# Reading the interface between a minibinder and LolA

The target is LolA from Bacteroidota, the carrier protein that ferries lipoproteins across the periplasm to the outer membrane. The site lies mostly on its strands, with neighbouring loops and a helical stretch, and mixes hydrophobic, polar and acidic side chains.

Target sequence: MKKYILAFTALLTVSVAFAQSSANARNILDKAYSTYENSKGIRMVFNVTTTDEKGTAYQAQKGTALAKGNKFKIEMPTIDTWFDGKTQWVLMKDINEVNINNPSNEEIASISPLALLSMYKTGYTLNAPVSKTINGKSAFVIDMTPTAGKSDFKKVSVSIDKKTSTVLQVDIILKDGMKNKIDIGDYNANYNFPDSEFVFDKDNHKGVEIVDLR

The binder has 63 residues, with two helices joined by a loop.

Starting sequence: MLTKEEIEEIKKIEREKAYIKFLKKLAEIKKNAPFSFPKLIEAKYEQVFEAYPKRLEEVEQIQ

Computed backbone of the complex, before any changes:
Amino acid sequence: MKKYILAFTALLTVSVAFAQSSANARNILDKAYSTYENSKGIRMVFNVTTTDEKGTAYQAQKGTALAKGNKFKIEMPTIDTWFDGKTQWVLMKDINEVNINNPSNEEIASISPLALLSMYKTGYTLNAPVSKTINGKSAFVIDMTPTAGKSDFKKVSVSIDKKTSTVLQVDIILKDGMKNKIDIGDYNANYNFPDSEFVFDKDNHKGVEIVDLR
Amino acid sequence: MLTKEEIEEIKKIEREKAYIKFLKKLAEIKKNAPFSFPKLIEAKYEQVFEAYPKRLEEVEQIQ
Repeated sequence: MKKYILAFTALLTVSVAFAQSSANARNILDKAYSTYENSKGIRMVFNVTTTDEKGTAYQAQKGTALAKGNKFKIEMPTIDTWFDGKTQWVLMKDINEVNINNPSNEEIASISPLALLSMYKTGYTLNAPVSKTINGKSAFVIDMTPTAGKSDFKKVSVSIDKKTSTVLQVDIILKDGMKNKIDIGDYNANYNFPDSEFVFDKDNHKGVEIVDLR
Repeated sequence: MLTKEEIEEIKKIEREKAYIKFLKKLAEIKKNAPFSFPKLIEAKYEQVFEAYPKRLEEVEQIQ
């Protein structure tokens, strides 16, 4: 009896530790999500490095993201994107053409590092947090694997600053082998953006060709 | 009233403009593809490949 009680206690202790580690990952992501959700305006500068399925790396591209709730605006050298929560506008600057569509939540998440934070809540297995130094900052790294076979993502890794609970890095592996690494630099949550910031205004883009793909 | 020769010269210019615009749109779609989701890229190609022949038809109707 004493031997079995000791072995059962050790087994139960291990199970509780795994449950606490998963709960810790979720608590970390909940805190990061709450920091985002409670903001009236977030601005960040980021770099995206894309690697194709054959291992060919594209030139890193720097961008600026504005966010307010589920709305966002992304500015990159050749492409600007607006999302008002339902409608997406994509401006191709070199040809002055805007494409309009209504994307799904998964489609939006593939281009918005902040929107990925909401996806952990359902449909993903969360691994225990791993402590690492990311860009000179102490971080939790949390790997997320989809539980459903319909996702285009194979794996998502999110790095969260331990001090501020802000996102430092997102690594995305798609099922087709494409990889996106998003490094987040300057981050400021002290803005108060109007909703009009997240809608394309043709009056500001003279001569734009509008292509409605909805 | 324009002569037949003047109309044909205008048509040549407009065909060239249409072809250059077509090439520019294809190059832009290719450049931006890594930053867009696949269904949007497919829709953009479809629109471009429909629009170019339609513009050429319009050009042939110039009087």

All structures and binding outcomes here are computational estimates, and none has been measured. Each variant is built on the current lead and compared with it. Residues belong to the binder unless marked as the target's.

## Helix 1 and the connecting loop

The first variant applies K25R/N32H/F35I to the starting design, editing two positions in helix 1 and one in the loop. The start has no reliable docked position, so the old residues have no contacts to assign. Predicted affinity decreases. The variant does not dock convincingly either, leaving the result unexplained, and the start remains the current lead.

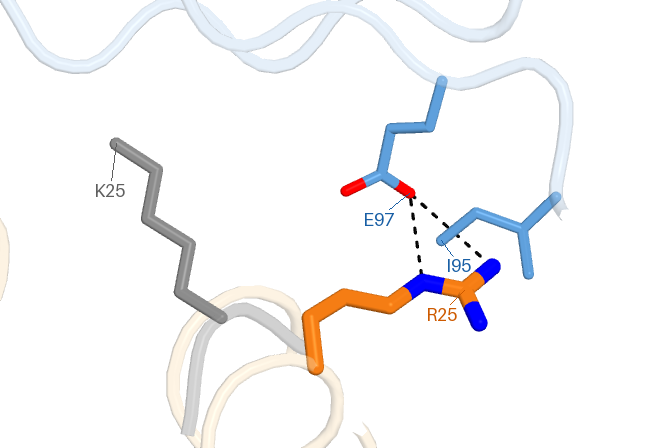
K25R near target I95 and E97, with the old binder laid onto the new pose, the old side chain in gray, the new one in orange and target residues in blue. Each close-up shows one of several predicted models, with close polar atoms joined by dashes; the text follows the consensus of the predictions, so the two can differ.

F37S swaps a loop phenylalanine, also without assignable contacts, for serine. Predicted affinity increases, making this the current lead. The binder now has a defined pose, in which S37 rests against target E107 and hydrogen bonds to it. A small hydroxyl probably suits that carboxylate better than a bulky ring does.

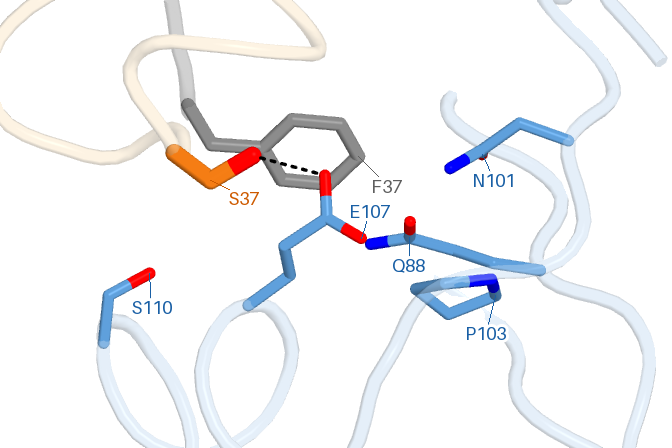
F37S beside target Q88, N101, P103, E107 and S110.

K31E reverses the charge of a helix 1 lysine that lies against target T78 and forms a salt bridge with target D94. The result is a large decrease in predicted affinity. No dependable pose remains, plausibly because attraction to the aspartate has become repulsion.

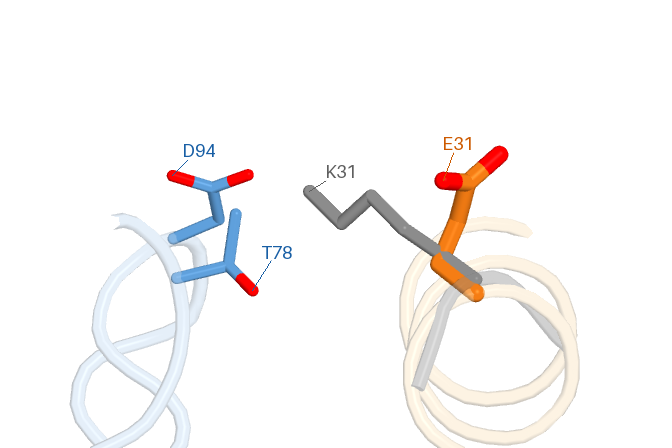
K31E with target T78 and D94.

In the loop, P34G replaces a proline that sits against target Y58. Predicted affinity decreases. Glycine makes no lasting contact, although F35 now reaches target I79. Losing the proline's packing and loosening the loop backbone may outweigh that gain.

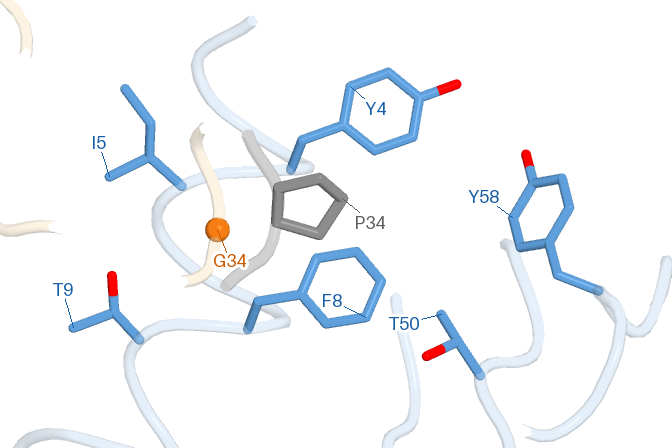
P34G with nearby target residues, including T50 and Y58.

## Helix 1 and the target surface around D94 and E97

K25A/K31L replaces two lysines: K25, which bridges to target E97 and E209, and K31, which meets target T78 and D94. Predicted affinity decreases sharply, and the binder can no longer be placed reliably. Neither new side chain can form a salt bridge, which is the likely cause, though the cost cannot be divided between the edits.

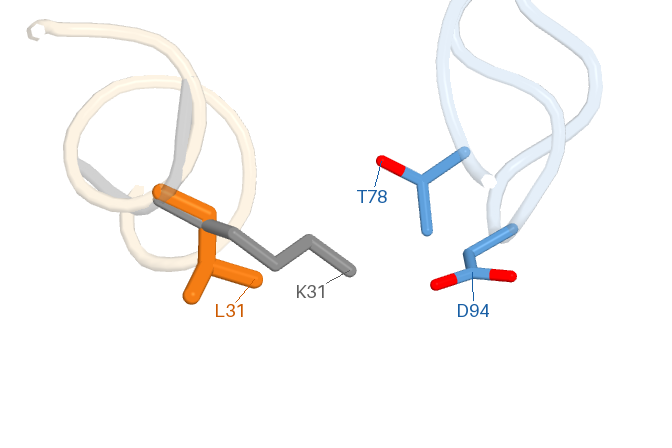
K31L near target T78 and D94, with the variant laid onto the earlier design's pose.

K25Y changes only the lysine paired with target E97 and E209. Here too, predicted affinity decreases greatly and the pose becomes uncertain. Tyrosine can donate a hydrogen bond but is neutral, which suggests that this acidic patch calls for positive charge.

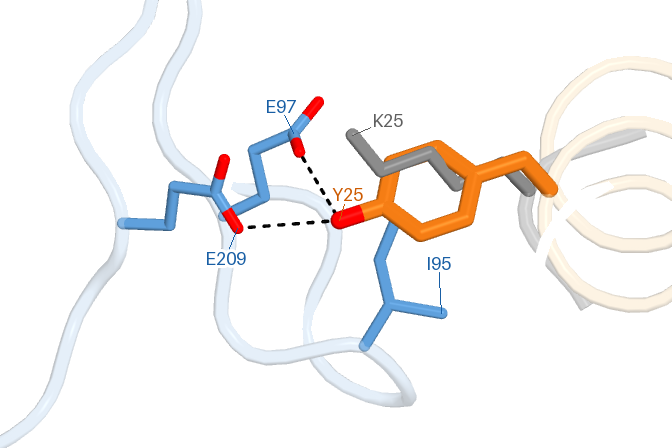
K25Y with target I95, E97 and E209.

K25R/E28S edits that same bridging lysine along with E28, which lies against target M92 and I95, close to the like charge of target D94. Predicted affinity increases greatly, and both edits join the current lead. R25 keeps a bridge to target E97 and lies along target I95. S28 also touches that isoleucine and hydrogen bonds to target D94, while F35 gains contact with target I79. Trading repulsion for a hydrogen bond is a plausible explanation, but neither edit is tested alone.

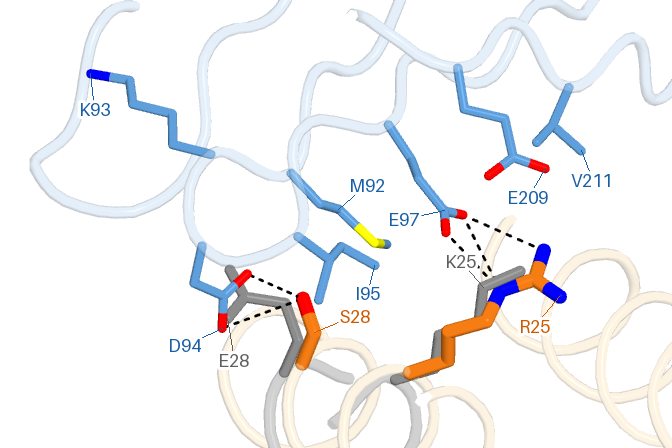
K25R and E28S among target residues including M92, D94, I95, E97 and E209.

## Both helices against the target's strands

R25T/N32V/Q47V spans both helices. R25 engages target I95 and E97, N32 hydrogen bonds to target T78 and touches target I79, and Q47 rests on target V211 and L213. A steep decrease in predicted affinity follows. T25 retains only target I95, V32 meets target I79 and M92 without a hydrogen bond, and V47 just grazes target L213. S28 also loses its bond to target D94. The shorter side chains seem to give up too much polar bonding and reach.

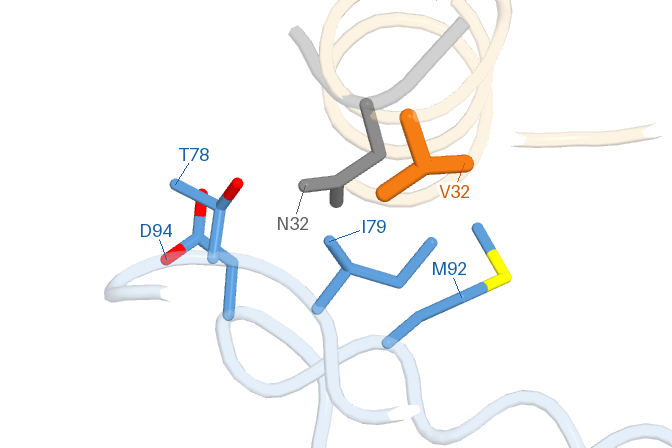
N32V with target T78, I79, M92 and D94.

N32Y/K44D replaces the asparagine at target T78 and I79, plus a helix 2 lysine that lies on target M92, hydrogen bonds to target N99 and bridges to target E97. Predicted affinity decreases by a wide margin. The pose shifts, with Y32 covering target I79, V90 and M92, and D44 keeping only the bond to target N99. K24, S28 and S37 gain contacts, while F35 leaves target I79. The added contacts apparently cannot offset the lost polar pairings and a new acid near target E97.

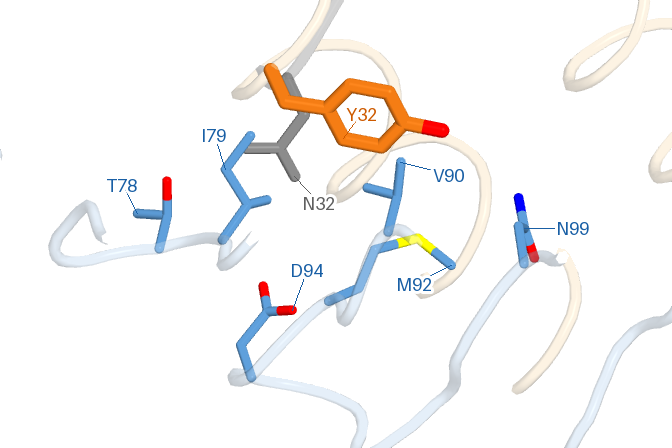
N32Y among target T78, I79, V90, M92, D94 and N99.

N32Y/S37H/K44Y alters the same two residues and the serine bonded to target E107. Predicted affinity decreases. Each new ring packs against the target and finds a hydrogen bond: Y32 to target D94, H37 to target D152 and Y44 to target E97. However, the binder moves, and although P34 gains target T50, F35 loses target M76 and I79, and K39 loses target E107. Fitting three larger side chains may pull the loop out of place.

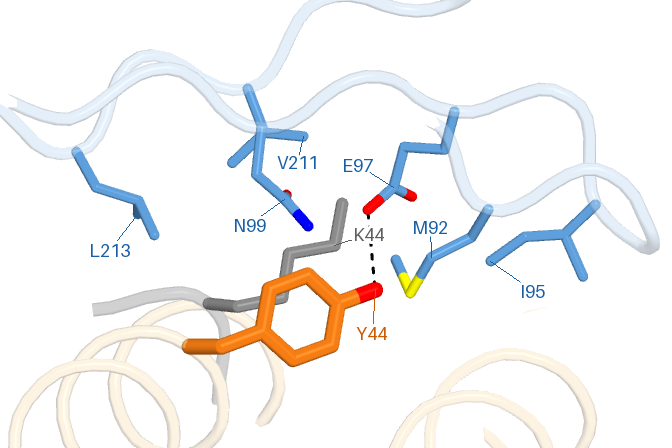
K44Y with target residues including M92, E97, N99 and L213.

## The edges of the interface

L23Q changes a helix 1 leucine that has no consistent contact with LolA. Predicted affinity is essentially unchanged. Glutamine finds no partner either, as expected for a position outside the interface, and the edit is not kept.

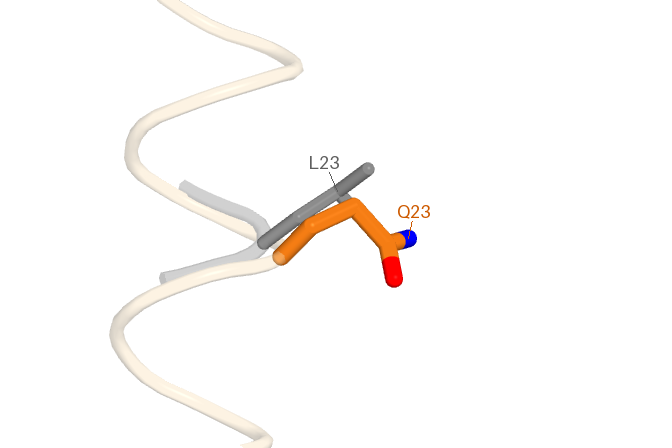
L23Q, with no target residue close enough to be drawn.

K21E/S37M/K39R edits the lysine that bridges to target E209 and two residues that touch target E107, with S37 also hydrogen bonding to it. Predicted affinity decreases markedly. E21 has no stable partner, and M37 touches target P103 and E107 without the hydrogen bond. R39 gains a bridge to target E107, but F35, L40 and Q47 lose target I79, N101 and L213, respectively. The charge reversal and the bulk at position 37 are both plausible causes.

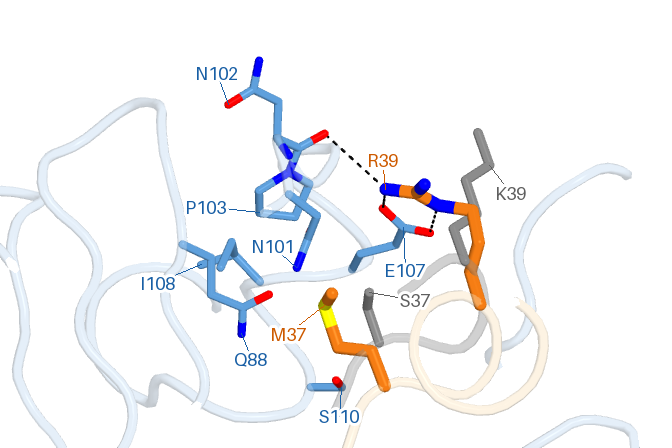
S37M and K39R near target residues including N101, P103 and E107.

K21R makes a conservative change to the partner of target E209. Predicted affinity stays about level, so the current lead keeps its lysine. Arginine bridges to both target E97 and E209. The extra pairing may add little because R25 and K44 already engage target E97.

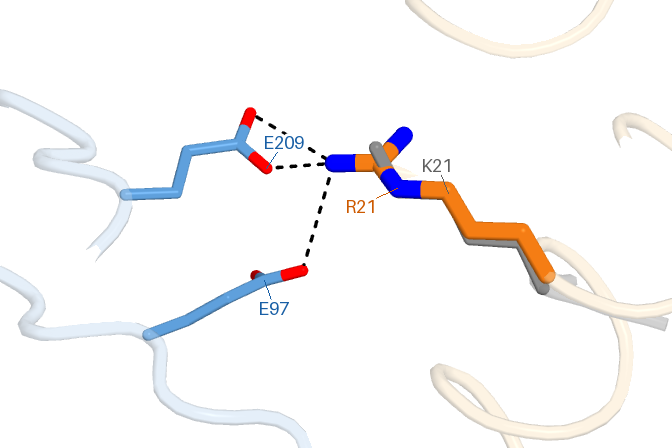
K21R with target E97 and E209.

K24E/Q47H replaces a helix 1 lysine that only brushes target I95 and the glutamine on target V211 and L213. This time predicted affinity decreases. Both new residues keep the old contacts, so these do not explain the result. K44 does lose its hydrogen bond to target N99, and added negative charge near an acidic surface could contribute.

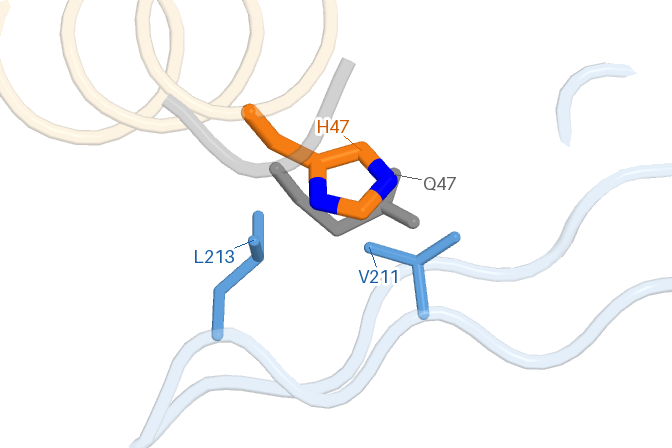
Q47H with target V211 and L213.

## The loop and helix 2 near target V90 and M92

S36M/K44M/V59I changes a loop serine that skims target I79 and V90, the lysine at target M92, E97 and N99, and a helix 2 valine with no regular contact. Predicted affinity increases, and all three edits are carried forward. M36 now packs against target I79 and V90. M44 gives up the salt bridge and hydrogen bond but stays on target M92 and N99, and I29 also reaches target M92. I59 remains off the interface. Better hydrophobic coverage is the likely reason, though no single edit can take the credit.

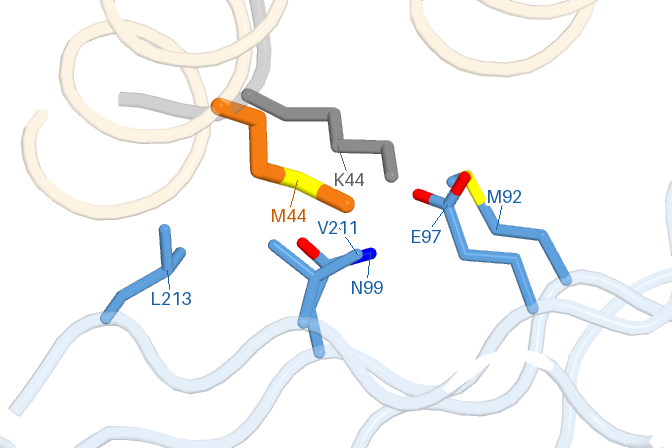
K44M with target M92, E97, N99, V211 and L213.

## The interface as a whole

The best design carries K25R/E28S/S36M/F37S/K44M/V59I. It has a confidently modelled interface and a large increase in predicted affinity over the start.

Final sequence: MLTKEEIEEIKKIEREKAYIKFLKRLASIKKNAPFMSPKLIEAMYEQVFEAYPKRLEEIEQIQ

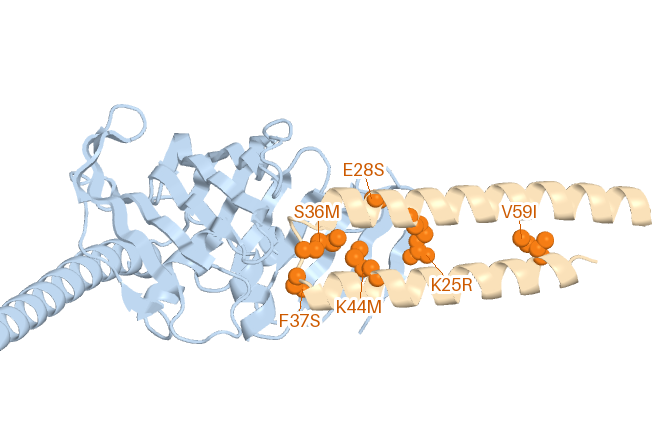
The final complex, with the target in pale blue, the binder in pale orange and side chains that differ from the start as orange spheres.

Along helix 1, the predictions favor positive side chains at 21, 25 and 31, facing target E209, E97 and D94. They also favor small hydrogen bonding residues: serine at 28 and 37 for target D94 and E107, and asparagine at 32 for target T78. Single edits support the choices at 25, 31 and 37 most directly.

Over the target's strands, the predictions favor hydrophobic packing, with I29, F35, M36, L40 and M44 covering target M76, I79, V90 and M92. Position 44 need not be charged in this setting. Proline is preferred to glycine at 34, and glutamine at 47 reaches target V211 and L213.

The changes to avoid, according to these models, are acids facing the target's acids, neutral replacements at 25 or 31, and bulky residues at 32 or 37, where added contacts come with losses elsewhere.